Engineer: The target is the DUF961 domain-containing protein from Collinsella: MAYKLDLNGHRFFLAGNSIAYEYDRATNQRTDKIEGVRFDVVDLQNGYEHLNVLVAGAPTLLFDPDNDEIPTGTEVVFTNLNARPYVGRNGRIAVTASADACRLANQQRGKE

The starting antibody Fv, numbered sequentially along each chain, is: VH: EVQLLESGGGLVQPGGSLRLSCAASGFTKRISEMSWVRQAPGKGLEWVSAIRIDDGKTYYADSVKGRFTISRDNSKNTLYLQMNSLRAEDTAVYYCAKQLNLVNYWGQGTLVTVSS VL: DIQMTQSPSSLSASVGDRVTITCRASQSIYNYLNWYQQKPGKAPKLLIYAASSLQSGVPSRFSGSGSGTDFTLTISSLQPEDFATYYCQQGYYSPRYTFGQGTKVEIK

In silico complex, binder last:
Amino acid sequence: MAYKLDLNGHRFFLAGNSIAYEYDRATNQRTDKIEGVRFDVVDLQNGYEHLNVLVAGAPTLLFDPDNDEIPTGTEVVFTNLNARPYVGRNGRIAVTASADACRLANQQRGKE
Amino acid sequence: EVQLLESGGGLVQPGGSLRLSCAASGFTKRISEMSWVRQAPGKGLEWVSAIRIDDGKTYYADSVKGRFTISRDNSKNTLYLQMNSLRAEDTAVYYCAKQLNLVNYWGQGTLVTVSS
Amino acid sequence: DIQMTQSPSSLSASVGDRVTITCRASQSIYNYLNWYQQKPGKAPKLLIYAASSLQSGVPSRFSGSGSGTDFTLTISSLQPEDFATYYCQQGYYSPRYTFGQGTKVEIK
Repeated sequence: MAYKLDLNGHRFFLAGNSIAYEYDRATNQRTDKIEGVRFDVVDLQNGYEHLNVLVAGAPTLLFDPDNDEIPTGTEVVFTNLNARPYVGRNGRIAVTASADACRLANQQRGKE
Repeated sequence: EVQLLESGGGLVQPGGSLRLSCAASGFTKRISEMSWVRQAPGKGLEWVSAIRIDDGKTYYADSVKGRFTISRDNSKNTLYLQMNSLRAEDTAVYYCAKQLNLVNYWGQGTLVTVSS
Repeated sequence: DIQMTQSPSSLSASVGDRVTITCRASQSIYNYLNWYQQKPGKAPKLLIYAASSLQSGVPSRFSGSGSGTDFTLTISSLQPEDFATYYCQQGYYSPRYTFGQGTKVEIK
């Protein structure tokens, strides 16, 4: 089933971020090529479920995954967030998500 | 406070060996990737070697492959570079770096001089 | 391996001059390019990441542009503290983060 999830108006708290590497389809092994950054977020309007969002191209990690603690309640905003459900190998619904960009939500951080 | 501190540099004759160490402190989590970068006197920066912590894979520049071995002590957050069969062109300041794509930290460097 | 080629290798300039340094990658690295400043006896300092994003604490006279294979670092009005060597570095092919050969900016 290829329906898109409507996440308009949803708010997300950042739980983690990491480098996403390309995987070789033939071997199912991670390669050395960087695909982008994955953002692990908590969806406040969906029972605090986690969503893993890939931002491809040249996004920047918002926090150093090796050193930084992400403050509780750190809100992020995605540009062109696209999420769709699919049936995983175990027969359960999973979600794949992507966006063009991710940034910290702005007013407390002096965005100007 | 995050710090990377290199040690083990010194003067050695061609064909000799040295082991460099890099002590990493102030990181609150496991370091995912560490590397060595060198700079010969009056020359540019040259990437030398890296290790990825999650799978233990090691990587080397062609100029050092077969002579240098990168390793780490998981219990101490310490990175090592074993340098064997040293040549005059290996003379450089060696920097330890934590580099994850666009996030990086550098040590102050340790000088290795390979001279008769 | 990705080869990174900087131009020029050195330049002489006066305080207040506009300085432009270029970097070319041997294949596309998208915008995964860093610029570093290095002063003698010091470790390199990150200035620009992701080709055009200014690192925190870096003066706004520094700017970066480009994508794909061709990149530019610009200093809009050179200051006395900007006399240093500048390096580009690709960050796309992990962990082989290769550097350009450097550009030395000297006082005229």

Analyst: Every structure and effect here comes from a prediction model, with no binding measured.

Engineer: What happens with VH Phe27 to Gln and VH Ser32 to Arg, both in CDR-H1?

Analyst: The design ranks worse than the start. Neither has a reliable pose on the target, so contacts cannot explain the difference.

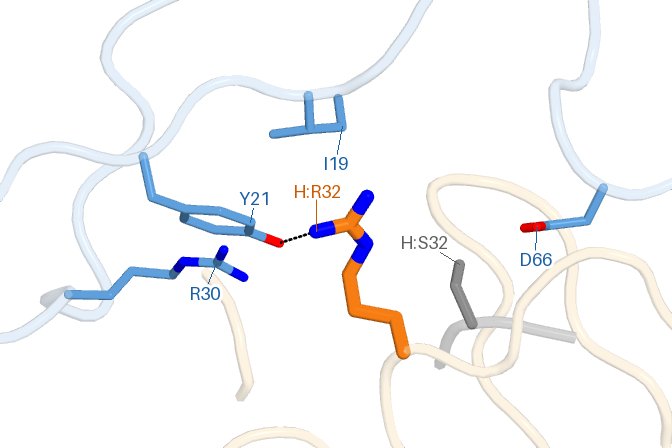
VH Ser32 to Arg with target Ile19, Tyr21, Arg30 and Asp66, showing the old side chain in gray, the new in orange and the target in blue. These views use one predicted model apiece and draw its polar contacts as dashes; the description keeps to bonds found in a majority of the models.

Engineer: And VH Ile31 to Phe with VH Ser32 to Gly?

Analyst: That is a predicted loss. CDR-H1 gains a ring and gives up a hydroxyl, but its placement remains uncertain.

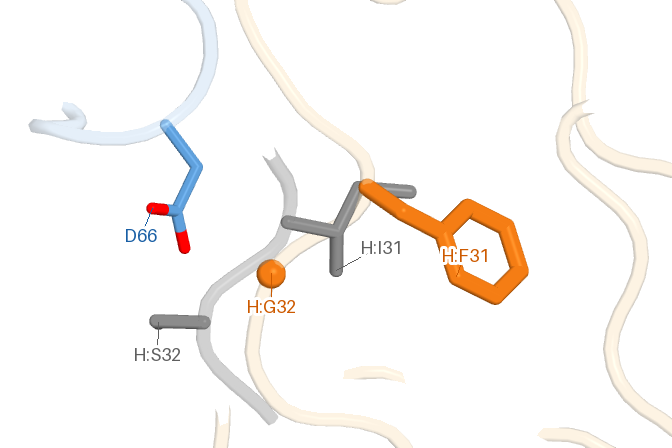
VH Ile31 to Phe and VH Ser32 to Gly with target Asp66.

Engineer: Suppose VH Ser32 to Gly goes with VH Tyr59 to Trp, in CDR-H2?

Analyst: Computed binding goes down. Both mutations remove a hydroxyl, though without a dependable pose I cannot say whether that matters.

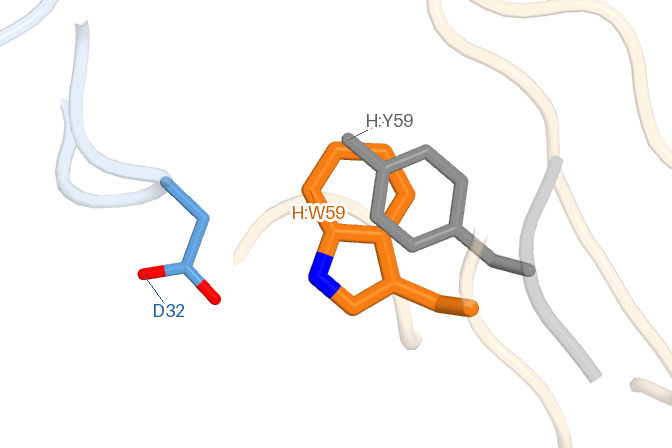
VH Tyr59 to Trp with target Asp32.

Engineer: What about VH Arg52 to Glu and VL Ser94 to Trp?

Analyst: It ranks worse. A charge reverses in CDR-H2 and CDR-L3 gains bulk, with no settled interface to interpret.

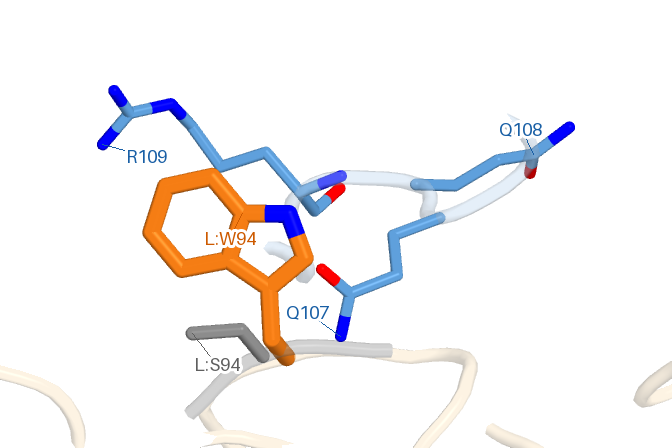
VL Ser94 to Trp with target Gln107, Gln108 and Arg109, the old binder overlaid on the new pose.

Engineer: How do VH Asp55 to Ile and VL Tyr49 to Ser fare?

Analyst: They give a predicted loss, leaving the start as the current lead. CDR-H2 loses an acid and the VL framework a ring, and docking stays unresolved.

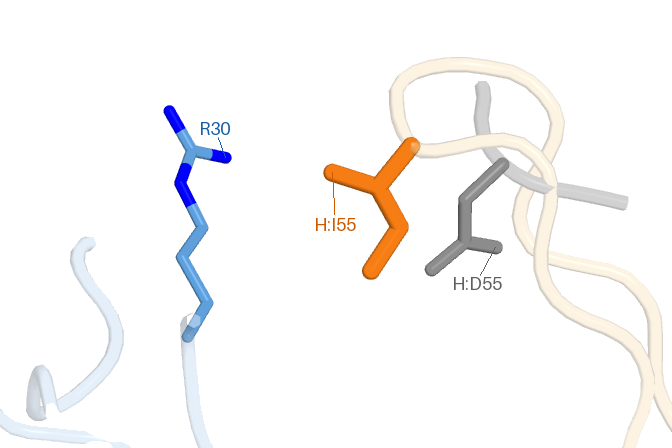
VH Asp55 to Ile with target Arg30.

Engineer: In CDR-H3, what do VH Asn101 to Ala and VH Leu102 to Pro do?

Analyst: The design ranks better and becomes the current lead. A credible pose appears, with VH Pro102 resting against target Thr60 and Leu61, and VH Ala101 grazing target Pro59. Proline may stiffen the loop in a shape that suits this largely nonpolar patch, although the two mutations cannot be separated.

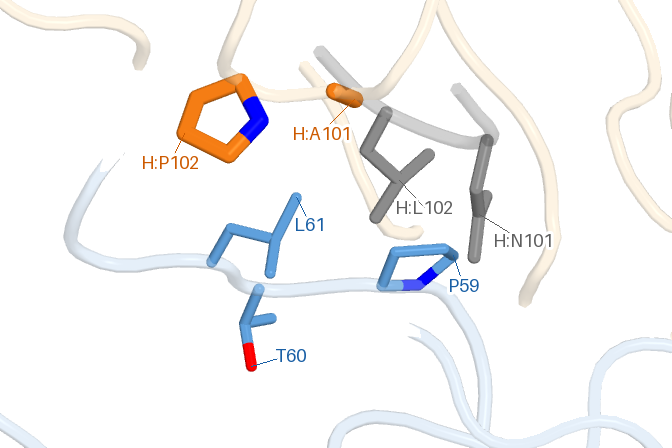
VH Asn101 to Ala and VH Leu102 to Pro with target Pro59, Thr60 and Leu61, the old binder overlaid on the new pose.

Engineer: On that background, what about VH Val103 to Arg and VL Tyr32 to Leu?

Analyst: Computed binding goes down, and the pose becomes unreliable. In the current lead, VH Val103 sits against target Asp64. VL Tyr32 covers target Ile34, Gly57, Ala58 and Pro59 and hydrogen-bonds to the backbone of the first two. Leucine cannot make those bonds, which may contribute.

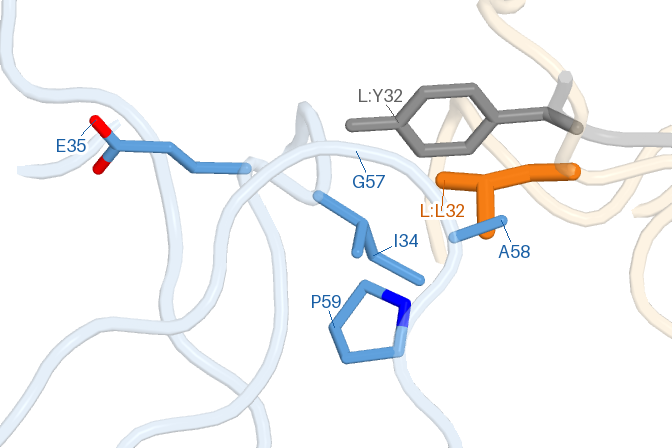
VL Tyr32 to Leu with target Ile34, Glu35, Gly57, Ala58 and Pro59.

Engineer: And VH Thr28 to Asn with VH Asp55 to Glu?

Analyst: That is a large predicted gain, making this the current lead. VH Asn28 keeps threonine's backbone-mediated bonds with target Asn67 and adds packing and a side-chain hydrogen bond. The longer VH Glu55 keeps the salt bridge to target Arg30 and now lies against it, despite approaching the like-charged target Asp32.

Nearby, VH Arg52 gains contact with target Tyr21 and a bond to the target Asp32 backbone, while VH Lys57 forms a salt bridge with that aspartate. VL Ser94 loses one backbone bond to it. The richer polar network plausibly explains the gain, but neither mutation is isolated.

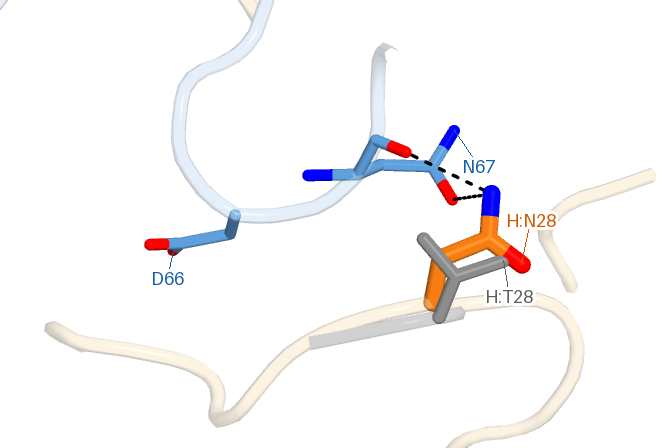
VH Thr28 to Asn with target Asp66 and Asn67.

Engineer: What comes of VH Lys29 to Tyr and VL Ser94 to Lys?

Analyst: The design ranks far worse and has no trustworthy pose. VH Lys29 lies against target Asp66 in the current lead, backbone bonded to backbone, and VL Ser94 touches target Ile34 and bonds to the target Asp32 backbone. Losing positive charge near an acid, or crowding serine's site, could be responsible.

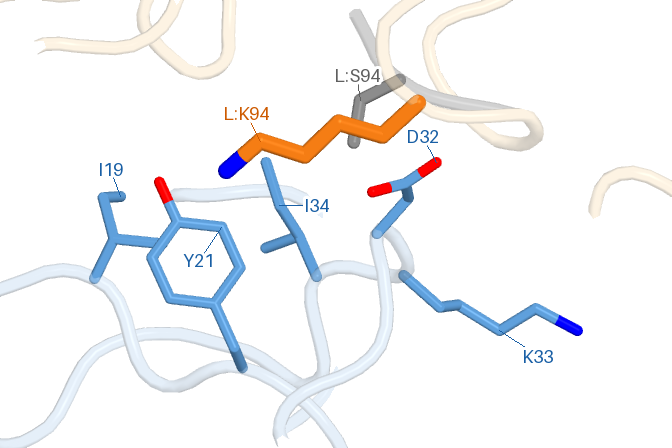
VL Ser94 to Lys with target Ile19, Tyr21, Asp32, Lys33 and Ile34, the variant overlaid on the earlier pose.

Engineer: How about VH Gly26 to Ala and VL Ser94 to Asn?

Analyst: Computed binding goes down sharply. VH Ala26 skims target Asn67 as glycine does. VL Asn94 still meets target Ile34 but lacks serine's bond to the target Asp32 backbone, suggesting that a small hydroxyl fits better. VH Asn28 also loses its side-chain bond to target Asn67, and VH Lys98 its packing against target Asp66.

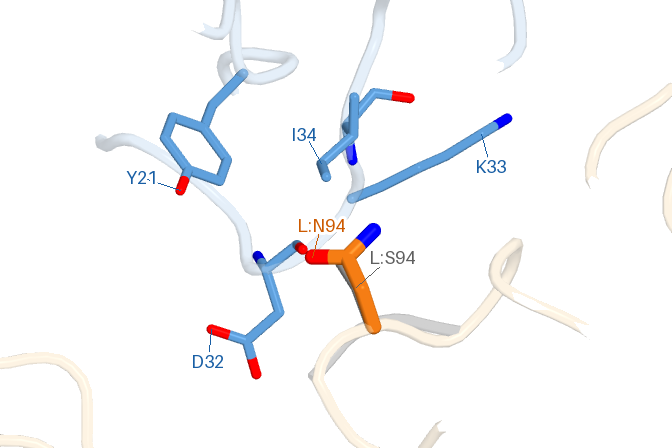
VL Ser94 to Asn with target Tyr21, Asp32, Lys33 and Ile34.

Engineer: What if VH Ser32 to Gly is combined with VH Leu100 to Ile?

Analyst: The predicted loss is large. Glycine keeps the backbone bond to target Asp66 but has no hydroxyl for the second bond. Isoleucine contacts target Ile19 as leucine does, yet the pose moves, and VH Asn28, Arg52 and Glu55 each lose an interaction. Either the missing hydroxyl or the altered branching might cause this.

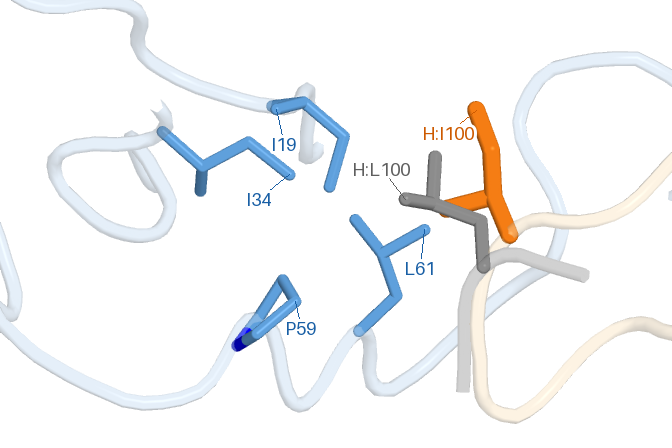
VH Leu100 to Ile with target Ile19, Ile34, Pro59 and Leu61.

Engineer: And VH Asn28 to His with VH Tyr59 to Asp?

Analyst: It ranks far worse. Histidine touches target Asn67 without any of asparagine's hydrogen bonds. VH Tyr59 packs against and bonds to target Asp32, whereas aspartate, shorter and probably repelled, makes no lasting contact. VH Arg52 also loses its bond to the target Asp32 backbone.

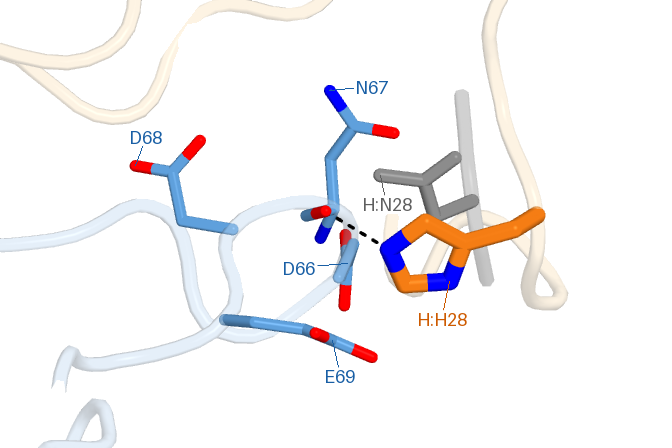
VH Asn28 to His with target Asp66, Asn67, Asp68 and Glu69.

Engineer: What about VH Asn28 to Phe and VH Glu33 to Arg?

Analyst: Computed binding drops steeply, and no clear pose remains. Phenylalanine cannot reproduce asparagine's side-chain bonds to target Asn67. VH Glu33 only brushes target Tyr21 and Asp66 in the current lead, so arginine's part is unclear.

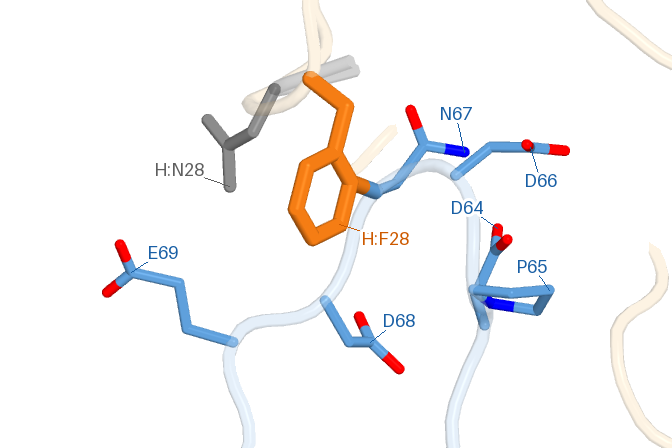
VH Asn28 to Phe with target residues Asp64 through Glu69.

Engineer: How do VH Ile31 to Asn and VL Ala50 to Phe compare?

Analyst: They bring a large predicted loss and an uncertain pose. VH Ile31 has only slight contact with target Asp66, as does VL Ala50 with target Ala58, so lost contacts explain little. There may be no room for a ring in alanine's place.

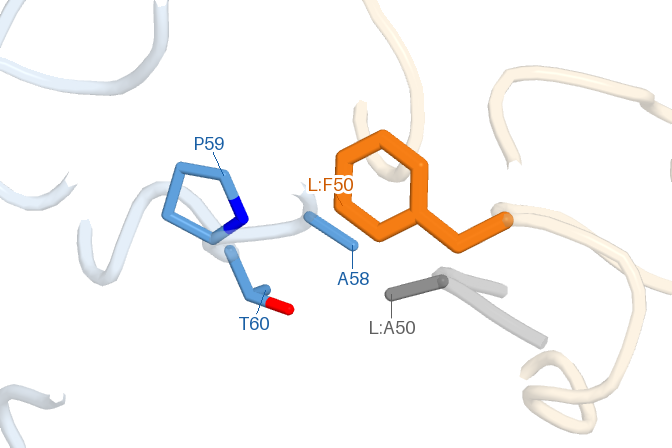
VL Ala50 to Phe with target Ala58, Pro59 and Thr60.

Engineer: And VH Leu100 to Arg with VL Tyr32 to Phe?

Analyst: This design ranks far worse. Arginine keeps contact with target Ile19 and adds a bond to target Tyr21, and VL Tyr92 and Tyr93 gain contacts too. Phenylalanine preserves tyrosine's packing but loses the bonds to the backbone of target Ile34 and Gly57, while VH Arg52 and Lys57 lose bonds to target Asp32. The new contacts apparently cannot compensate. Both replacements of VL Tyr32 point to its hydroxyl, though neither is made alone.

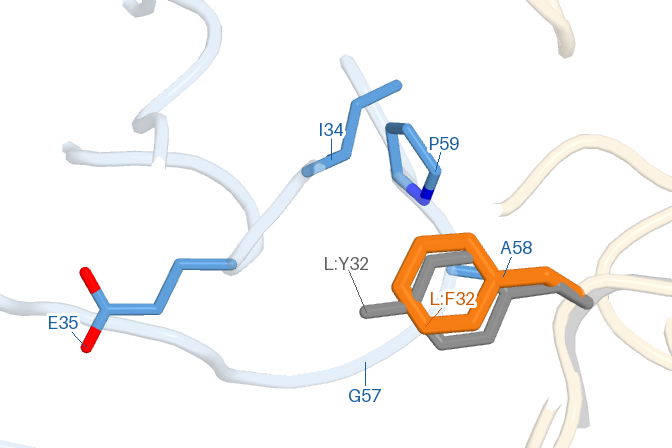
VL Tyr32 to Phe with target Ile34, Glu35, Gly57, Ala58 and Pro59.

Engineer: What happens with VH Phe27 to Leu and VH Lys57 to Ser?

Analyst: Computed binding goes down. Phenylalanine lightly touches target Asp64, Asp66 and Asn67, while leucine reaches only Asn67. Short, neutral serine forfeits lysine's salt bridge to target Asp32, a likely cost, and VH Asn28 loses its side-chain bond to target Asn67.

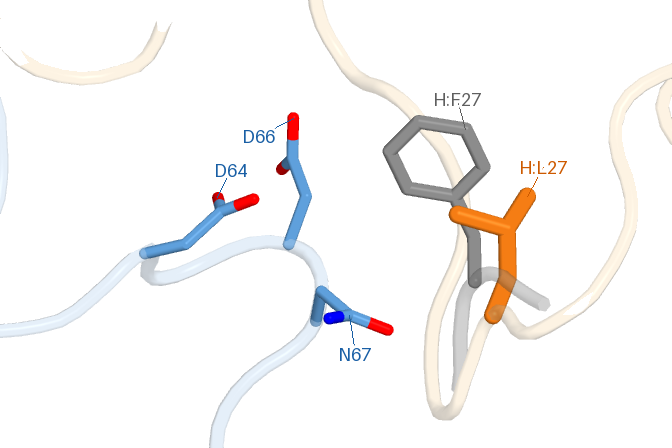
VH Phe27 to Leu with target Asp64, Asp66 and Asn67.

Engineer: And VH Gly26 to Pro with VH Arg30 to Lys?

Analyst: It ranks better and becomes the current lead. The contacts do not explain why. Proline gives up glycine's faint contact with target Asn67, lysine grazes target Asp66 as arginine does, and VH Asn28 and Lys29 lose backbone-mediated bonds to target Asn67 and Asp66. Proline might restrain CDR-H1, but that is conjecture.

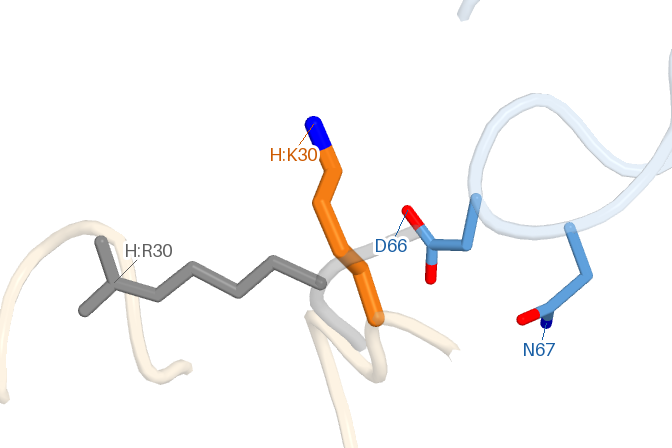
VH Arg30 to Lys with target Asp66 and Asn67.

Engineer: Which design is best overall?

Analyst: That one, which ranks far better than the start, with moderate confidence in its predicted interface. It carries Gly26 to Pro, Thr28 to Asn, Arg30 to Lys, Asp55 to Glu, Asn101 to Ala and Leu102 to Pro, all in VH: VH: EVQLLESGGGLVQPGGSLRLSCAASPFNKKISEMSWVRQAPGKGLEWVSAIRIDEGKTYYADSVKGRFTISRDNSKNTLYLQMNSLRAEDTAVYYCAKQLAPVNYWGQGTLVTVSS VL: DIQMTQSPSSLSASVGDRVTITCRASQSIYNYLNWYQQKPGKAPKLLIYAASSLQSGVPSRFSGSGSGTDFTLTISSLQPEDFATYYCQQGYYSPRYTFGQGTKVEIK

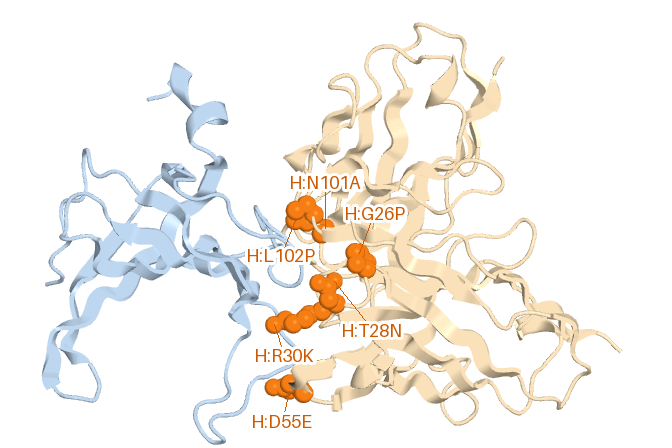
The final complex, with the target pale blue, the binder pale orange and side chains differing from the start as orange spheres.

Engineer: So what does this target want from a binder?

Analyst: The predictions favor matched charges around a mostly nonpolar patch. Target Arg30 pairs with acids at VH Asp54 and Glu55. Target Asp32 takes positive charges from VH Arg52 and Lys57 and a hydroxyl from VH Tyr59. Target Asp64 and Asp66 share VH Lys98 and accept hydrogen bonds from VH Tyr105 and Ser32, respectively.

For packing, they favor VH Leu100 against target Ile19, VH Pro102 against target Thr60 and Leu61, and VH Val103 against target Asp64. VL Tyr32 supplies a ring for target Gly57 to Pro59 and a hydroxyl for the target backbone, while VL Tyr49 and Tyr92 meet target Thr60 and Lys33.

They disfavor removing the hydroxyls of VH Ser32, VH Tyr59 or VL Tyr32, dropping positive charge near target Asp32, and putting larger side chains at VH Asn28, VL Ala50 or VL Ser94. Since all mutations come in pairs, each of these single-position preferences remains an inference.